# A nanobody against the bacterial regulator IscR

The nanobody covered a mixed surface on IscR, a helix-turn-helix transcriptional regulator. Nonpolar helical side chains lay beside an acidic loop and a helix bearing both positive and negative charges. All structures and effects described here were predicted by a structural model and remain unverified.

Target sequence: MASFVKLSEACTLALHTMAFLACDDEGKLSARELSVQLKASFDHLSKVLQRLTKADLVRPVRGPQGGFVLARPAGEISLLDVVESIEGRMEPSSCPLSKPFCPTGGCALGCVMKDVEAKLSGHYSKTSLEQLCQAIKKENR

Starting nanobody: EVQLVESGGGLVQTGDSLRLSCAASGSILSIGTMAWFRQAPGKQRELVARVVGDDDFYYADFAKVRFTISRDTAKQTVYLQMSSLRPEDTAVYYCAVLYYYYRYWGQGTQVTVSS

Here is the predicted structure of the unmutated complex.
């Protein structure tokens, strides 16, 4: 089934990974634990964790148990921080045509998409991992 | 909401064996990670053993030789077989599961090992 808005698998894994780390009261999970919980390949998840580490969103913990923790408090990390660590800085959509045919630089077909993108970016920038956990907790009731 | 019921604790002597069990109920989805933790008086809670999936096991150094974690997936139950118990194993033992972003904990079961 096609969708108008779709985050990459890597970005989706990153968001769920950050949610697990933020919501769990132990706050430390191994790549293996996360891969089993998310039903994702260990290799793919390890690559996602490497990118999150480079973005200073998670930090590896030394020792025989290993694992990862949030690099900063959950209230200080937005969902947009996580998305951009994987997808890069979010930019407004541009016309995919090699030669845009719209005469005024405006695009009637693209106006709705830009509005959707702005709303999504706004929500992600205003929603912290802590707020996400509160919403998940309410849903789990 | 997941509920955990621990059993099997008690007072034993040095060298004895004890088997803890913990049954999980109320989960709609299967539980992928089950673990035992312990907390001795005045100390922080520490991981004893963990099973991830069906066959990925981890043991703390103090538990590697003397303790065995196992699970019965059909019953959603995790076990901790403890042998060669020592006074330093005296603690409250907690069952824990990771389910849908949150870790759920049992009420704890007391294990006391006398000299």
């Amino acid at each position: 089934m096609a969708s108008f808005v779709k985050l990459s698998e890597a970005c989706t894994l990153a968001l769920h990974t950050m949610a697990f780390l933020a919501c769990d009261d132990e706050g430390k999970l191994s790549a293996r634990e996360l891969s089993v919980q998310l039903k994702a390949s260990f290799d793919h998840l390890s690559k996602v964790l490497q990118r999150l580490t480079k973005a200073d969103l998670v930090r590896p913990v030394r020792g025989p148990q290993g694992g990862f923790v949030l690099a900063r408090p959950a209230g200080e990390i937005s969902l947009l921080d996580v998305v951009e660590s994987i997808e890069g800085r979010m930019e407004p959509s541009s016309c995919p045509l090699s030669k845009p045919f719209c005469p005024t630089g405006g695009c009637a077909l693209g106006c709705v998409m830009k509005d959707v993108e702005a709303k999504l970016s706004g929500h992600y920038s205003k929603t912290s991992l802590e707020q996400l956990c509160q919403a998940i907790k309410k849903e789990n009731r | 909401e997941v509920q955990l019921v621990e059993s099997g604790g008690g007072l034993v002597q040095t060298g004895d064996s004890l088997r803890l069990s913990c049954a999980a109920s109320g989960s709609i989805l299967s539980i992928g990670t089950m673990a035992w933790f312990r907390q001795a008086p005045g100390k922080q809670r520490e991981l004893v053993a963990r099973v991830v999936g069906d066959d990925d096991f981890y043991y703390a150094d103090f538990a590697k030789v003397r303790f065995t974690i196992s699970r019965d997936t059909a019953k959603q139950t995790v076990y901790l077989q403890m042998s060669s118990l020592r006074p330093e194993d005296t603690a409250v033992y907690y069952c824990a599961v990771l389910y849908y972003y949150y870790r759920y904990w049992g009420q704890g079961t007391q294990v006391t090992v006398s000299s």

Residues are numbered sequentially along each chain, without an antibody numbering scheme. Every change was made in the binder, and each mutant was built on and compared with the reference, the best design up to that point.

1. Y58D replaced a CDR2 tyrosine that lay against target Gln65. Its predicted binding was stronger than that of the starting design, and it became the reference. Asp58 only grazed target Arg32, while binder Leu98 gained contact with target Asp24. A negative charge near the arginine may have helped, although so light a contact hardly explained the gain.

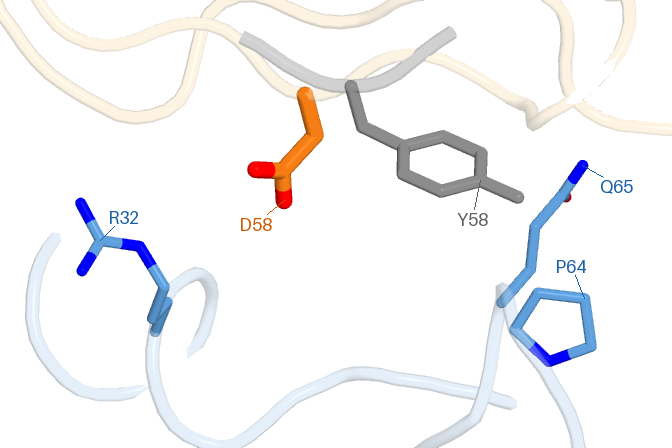
Y58D near target Arg32, Pro64 and Gln65, with the old side chain gray, the new one orange and target residues blue. Each close-up shows one of several predicted models, with close polar atoms joined by dashes; some don't hold up in repeat predictions, and the text doesn't count them.

2. T33V/L98P changed a CDR1 threonine that hydrogen-bonded to target Gln37 and a CDR3 leucine that touched target Phe20, Asp24, Leu29 and Gln37, bonding to the last through its backbone. The modelled interface became weaker, and the mutant was set aside. Val33 met target Glu33 and Val36, while Pro98 reached only Gln37. Valine lacks a hydroxyl and proline a backbone NH, so lost hydrogen bonds and reduced nonpolar contact could both have contributed.

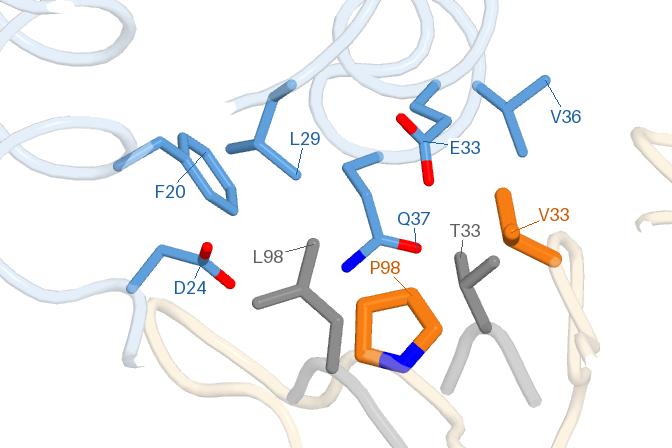
T33V/L98P with target Phe20, Asp24, Leu29, Glu33, Val36 and Gln37.

3. D56M/Y101L altered a CDR2 aspartate salt-bridged to target Arg32 and a CDR3 tyrosine nestled among target His16, Ala19, Phe20, Cys23 and Ile136. That tyrosine also hydrogen-bonded to His16 and, backbone to backbone, to target Asp24. Judged against the reference, the pair conferred greatly diminished predicted binding and was dropped. The model found no reliable placement for the binder. Losing the charge, the ring or both could have been responsible.

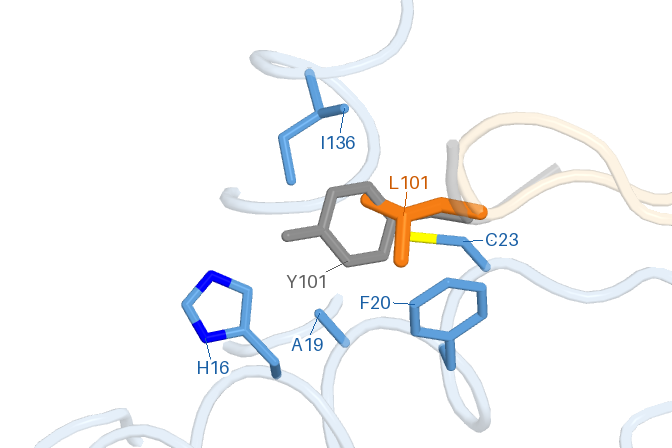
Y101L with target His16, Ala19, Phe20, Cys23 and Ile136.

4. L98P/Y102F combined proline at the leucine contacting target Phe20 and Leu29 with removal of a CDR3 hydroxyl. Binder Tyr102 had rested on target Cys23, Ile136 and Lys137 and hydrogen-bonded to the Cys133 backbone. This mutant was predicted to bind less favorably than the reference, which was retained. Phe102 kept the ring contacts, but Pro98 scarcely reached target Gln37. As in mutant 2, binder Tyr101 lost its backbone bond to target Asp24, suggesting that proline disturbed the loop.

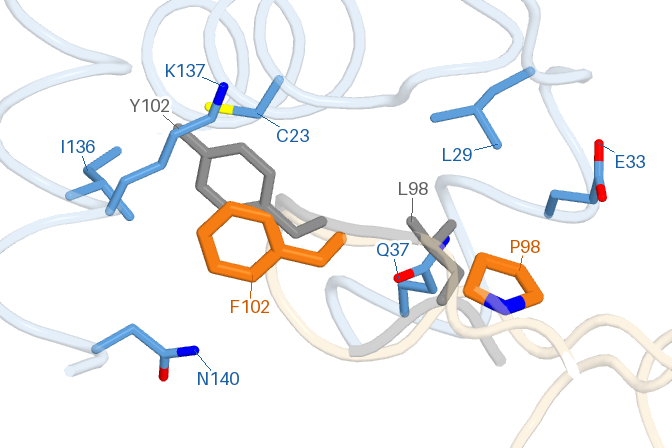
L98P/Y102F with target Cys23, Leu29, Gln37, Ile136, Lys137 and Asn140.

5. R50F/Y101Q replaced the CDR2 arginine paired with target Glu33 and the tyrosine seated by target His16 and Phe20. The computed effect on binding was strongly unfavorable, and neither change was kept. No dependable arrangement of the complex emerged. Phenylalanine cannot form a salt bridge, and glutamine offers little nonpolar surface, so either change could have removed an anchor.

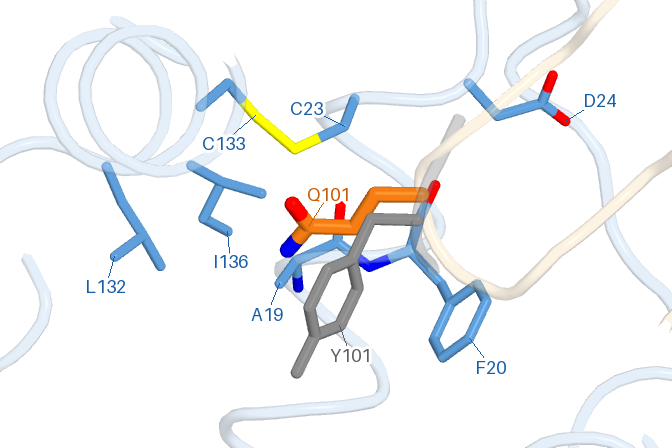
Y101Q overlaid on the earlier design's pose, with target Ala19, Phe20, Cys23, Asp24 and Ile136.

6. Y102R exchanged the ring lying on target Cys23, Ile136 and Lys137 for a flexible, positively charged side chain. Predicted binding was worse than that of the reference, which stood. Arg102 merely brushed target Lys137 and Asn140, and binder Leu98, Tyr101 and Arg103 each lost an interaction with target Asp24. A largely nonpolar patch bordered by lysine probably suited a ring better than another positive charge.

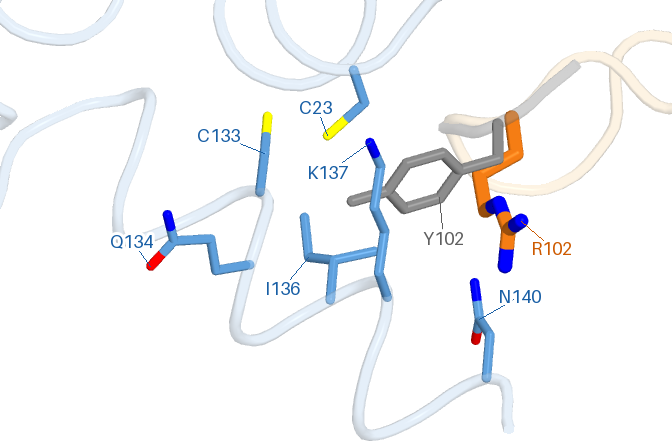
Y102R with target Cys23, Cys133, Ile136, Lys137 and Asn140.

7. Y100V/R103N shortened two CDR3 residues: a tyrosine touching target Ile136 and Asn140, and an arginine that lay against target Glu26 and formed a salt bridge with Asp24. Predicted binding was far weaker than for the reference, and the mutant was discarded. Its position on the target was uncertain. Lost aromatic surface and lost charge beside the acidic loop were both plausible causes.

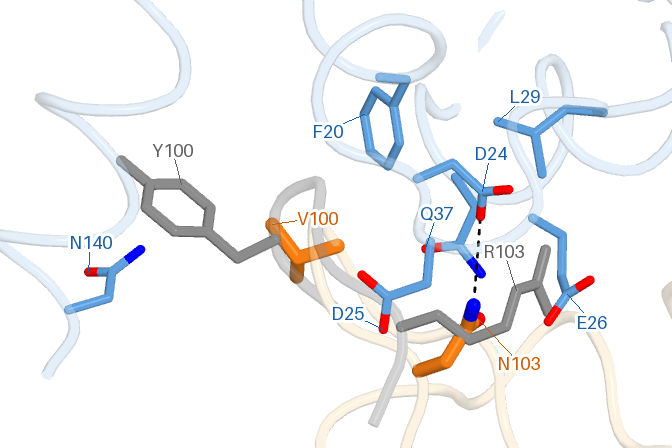
Y100V/R103N with target Asp24, Asp25, Glu26 and Asn140.

8. D56Y/L98Y put tyrosines in place of the aspartate paired with target Arg32 and the leucine contacting target Phe20, Asp24, Leu29 and Gln37. The computed interface weakened, leaving the reference in place. The binder shifted, with Tyr56 on target Val36 and Tyr98 touching only Gln37. The new contacts apparently did not make up for the lost Arg32 salt bridge and leucine packing.

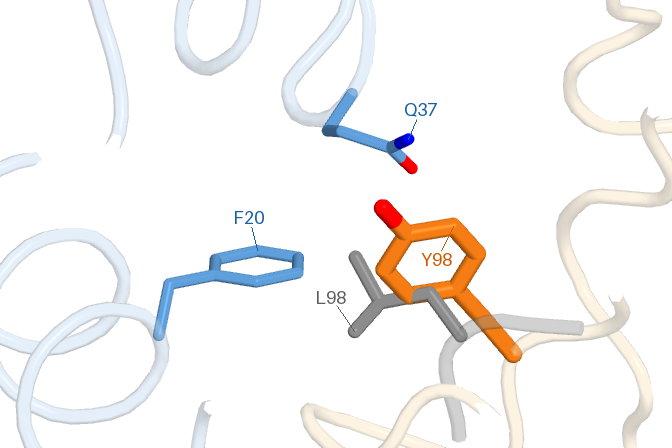
L98Y with target Phe20 and Gln37, the old binder overlaid on the new pose.

9. R50K/V52I made conservative changes in CDR2, where the arginine formed a salt bridge with target Glu33 and the valine touched target Arg32. Together they conferred improved predicted binding, and the mutant became the reference. Lys50 preserved the salt bridge, and Ile52 contacted both Arg32 and Glu33. The larger isoleucine may have fitted better against their aliphatic stems, but neither change was tested alone.

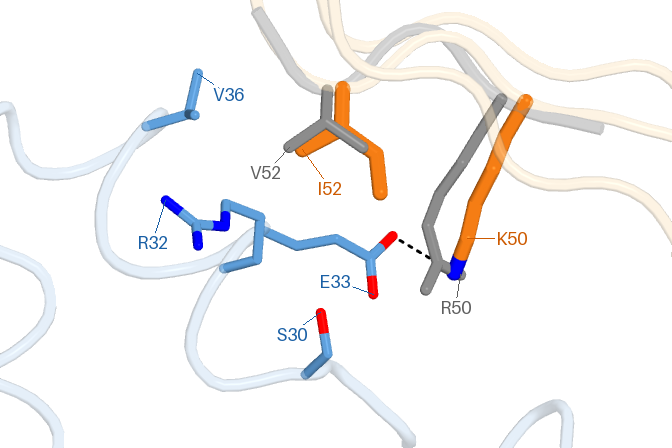
R50K/V52I with target Ser30, Arg32, Glu33 and Val36.

10. I52K/Y101F placed a charge at the isoleucine touching target Arg32 and Glu33 and removed the hydroxyl from the tyrosine bonded to target His16. The mutant was predicted to bind much less favorably than the reference and was rejected. The model could not settle on a binding mode. Repulsion between binder Lys52 and target Arg32, or loss of the His16 bond, might have accounted for this.

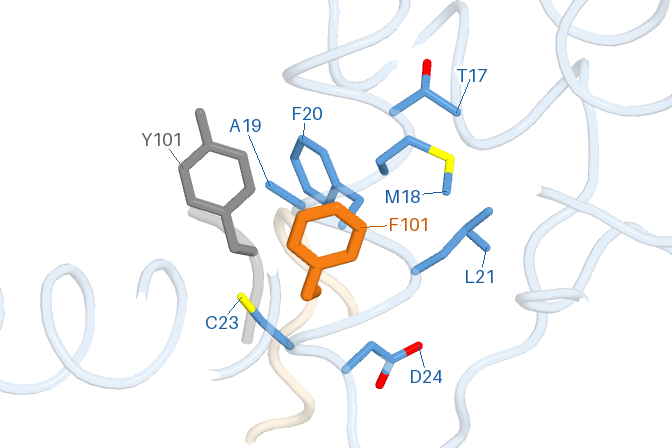
Y101F overlaid on the earlier design's pose, with target Ala19, Phe20, Cys23 and Asp24.

11. G32I/Y102F added a side chain at a CDR1 glycine with no steady target contact and removed the hydroxyl that bonded to the backbone of target Cys133. The predicted effect on binding was favorable, making this the new reference. Ile32 lay against target Val36 and Gln37, and Phe102 against target Cys23, Cys133, Ile136 and Lys137. Binder Thr33 gained a hydrogen bond to target Glu33, while Leu98 lost its backbone bond to target Gln37. Added nonpolar contact probably helped, though the two contributions were not separated.

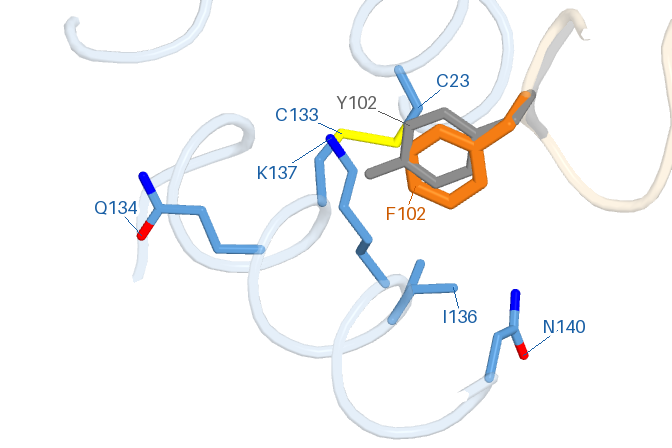
Y102F with target Cys23, Cys133, Ile136, Lys137 and Asn140.

12. R103H replaced the arginine that touched target Glu26 and paired with Asp24. Modelled binding was worse than that of the reference, so arginine stayed. His103 still touched both residues and hydrogen-bonded to Asp24, but the salt bridge was gone, as was the backbone bond from binder Tyr101 to Asp24. A mostly neutral histidine was probably a poorer partner for the acidic loop.

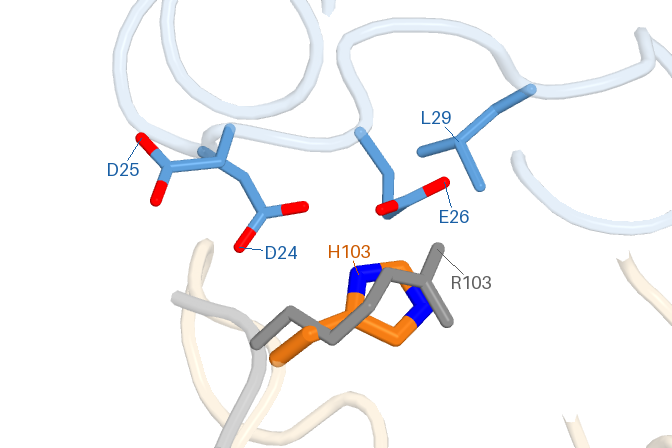
R103H with target Asp24, Asp25, Glu26 and Leu29.

13. L98Y, now alone, enlarged the leucine that touched target Phe20, Asp24, Leu29 and Gln37. Predicted binding was far weaker than for the reference, and leucine was retained. Tyr98 contacted only Asp24 and Leu29. Binder Phe37 lost contact with target Glu26, and Tyr101 again lost its backbone bond. The rigid ring seemed to fit this site poorly, consistent with mutant 8.

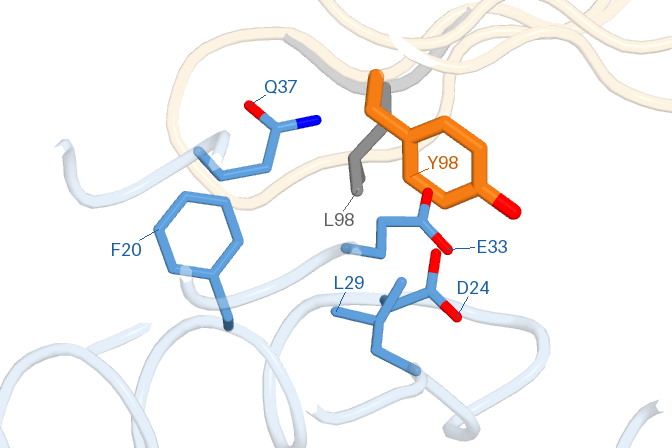
L98Y with target Phe20, Asp24, Leu29, Glu33 and Gln37.

14. T33D/G53Y changed the threonine hydrogen-bonded to target Glu33 and Gln37, along with a CDR2 glycine that made no lasting target contact. The interface was predicted to become much weaker, and the pair was dropped. No trustworthy structure of the complex resulted. Aspartate may have repelled target Glu33, or tyrosine may have crowded or strained CDR2.

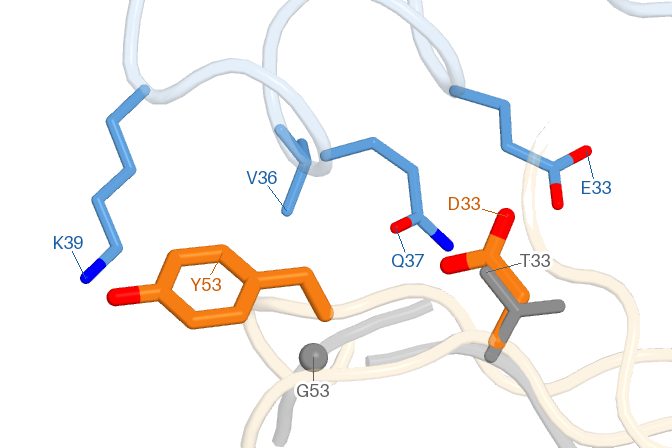
T33D/G53Y overlaid on the earlier design's pose, with target Glu33, Val36, Gln37 and Lys39.

15. I32L/F102Y swapped the isoleucine on target Val36 and Gln37 for its isomer and restored the hydroxyl to the ring on target Cys23, Cys133, Ile136 and Lys137. The pair conferred essentially no change in predicted binding, and the reference stayed. Both residues kept those contacts. Tyr102 regained its bond to the Cys133 backbone, while binder Thr33 lost touch with target Glu33. Unless the effects cancelled, both positions tolerated close relatives.

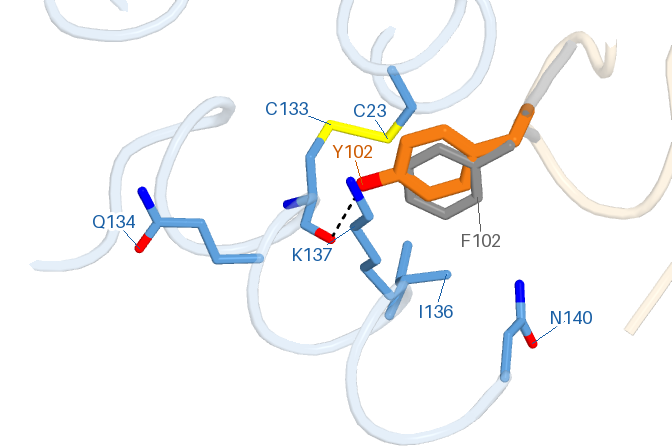
F102Y with target Cys23, Cys133, Ile136, Lys137 and Asn140.

16. L98R/Y101D introduced charges at the leucine and tyrosine that both touched target Phe20. The mutant was computed to bind far less favorably than the reference and was not kept. The binder could not be placed with any certainty. Burying charges against this nonpolar surface would probably have been costly, although the blame could not be divided.

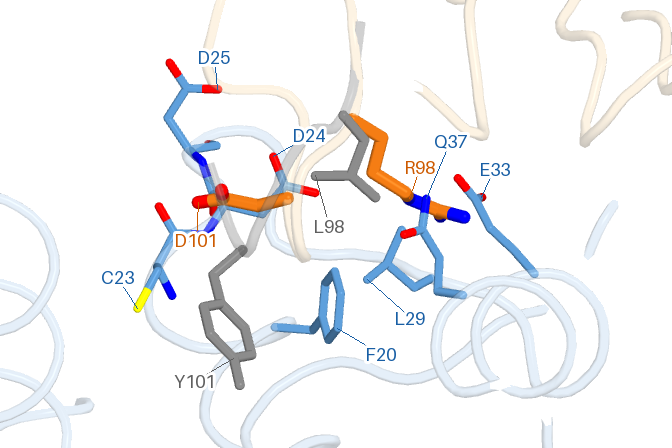
L98R/Y101D overlaid on the earlier design's pose, with target Phe20, Cys23, Asp24, Leu29 and Gln37.

The best design was mutant 11, carrying G32I/R50K/V52I/Y58D/Y102F. Its interface was modelled with confidence, and its predicted binding was far better than that of the starting nanobody.

Final nanobody: EVQLVESGGGLVQTGDSLRLSCAASGSILSIITMAWFRQAPGKQRELVAKVIGDDDFDYADFAKVRFTISRDTAKQTVYLQMSSLRPEDTAVYYCAVLYYYFRYWGQGTQVTVSS

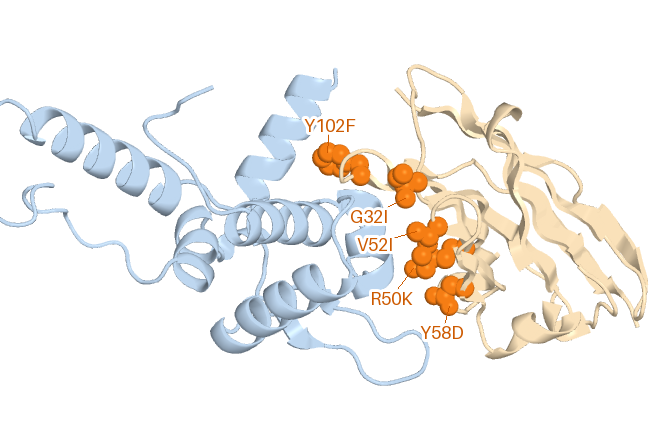
The final complex, with the target pale blue, the binder pale orange and side chains that differ from the start shown as orange spheres.

The predictions favored a CDR3 fitted to the target's nonpolar patch: leucine at binder position 98 against Phe20 and Leu29, tyrosine at 101 by His16 and Phe20, and phenylalanine or tyrosine at 102 against Cys23 and Ile136. Every mutant that replaced Tyr101 fared much worse, though each carried a second change.

Around this core, the model favored complementary charges: binder Arg103 for target Asp24, lysine or arginine at 50 for target Glu33, and Asp56 for target Arg32, with Asp58 nearby. The best design also held aliphatic side chains at binder positions 32 and 52 against the helix bearing target Val36, and Thr33 hydrogen-bonded to target Glu33 and Gln37.

The predictions argued against tyrosine at 98, arginine at 102 and histidine at 103. Less directly, they disfavored proline at 98, charges in the nonpolar core and removal of salt bridges. Several mutants with weaker predicted binding shared the loss of the backbone bond between binder Tyr101 and target Asp24, suggesting that the model favored changes that left the seating of CDR3 undisturbed.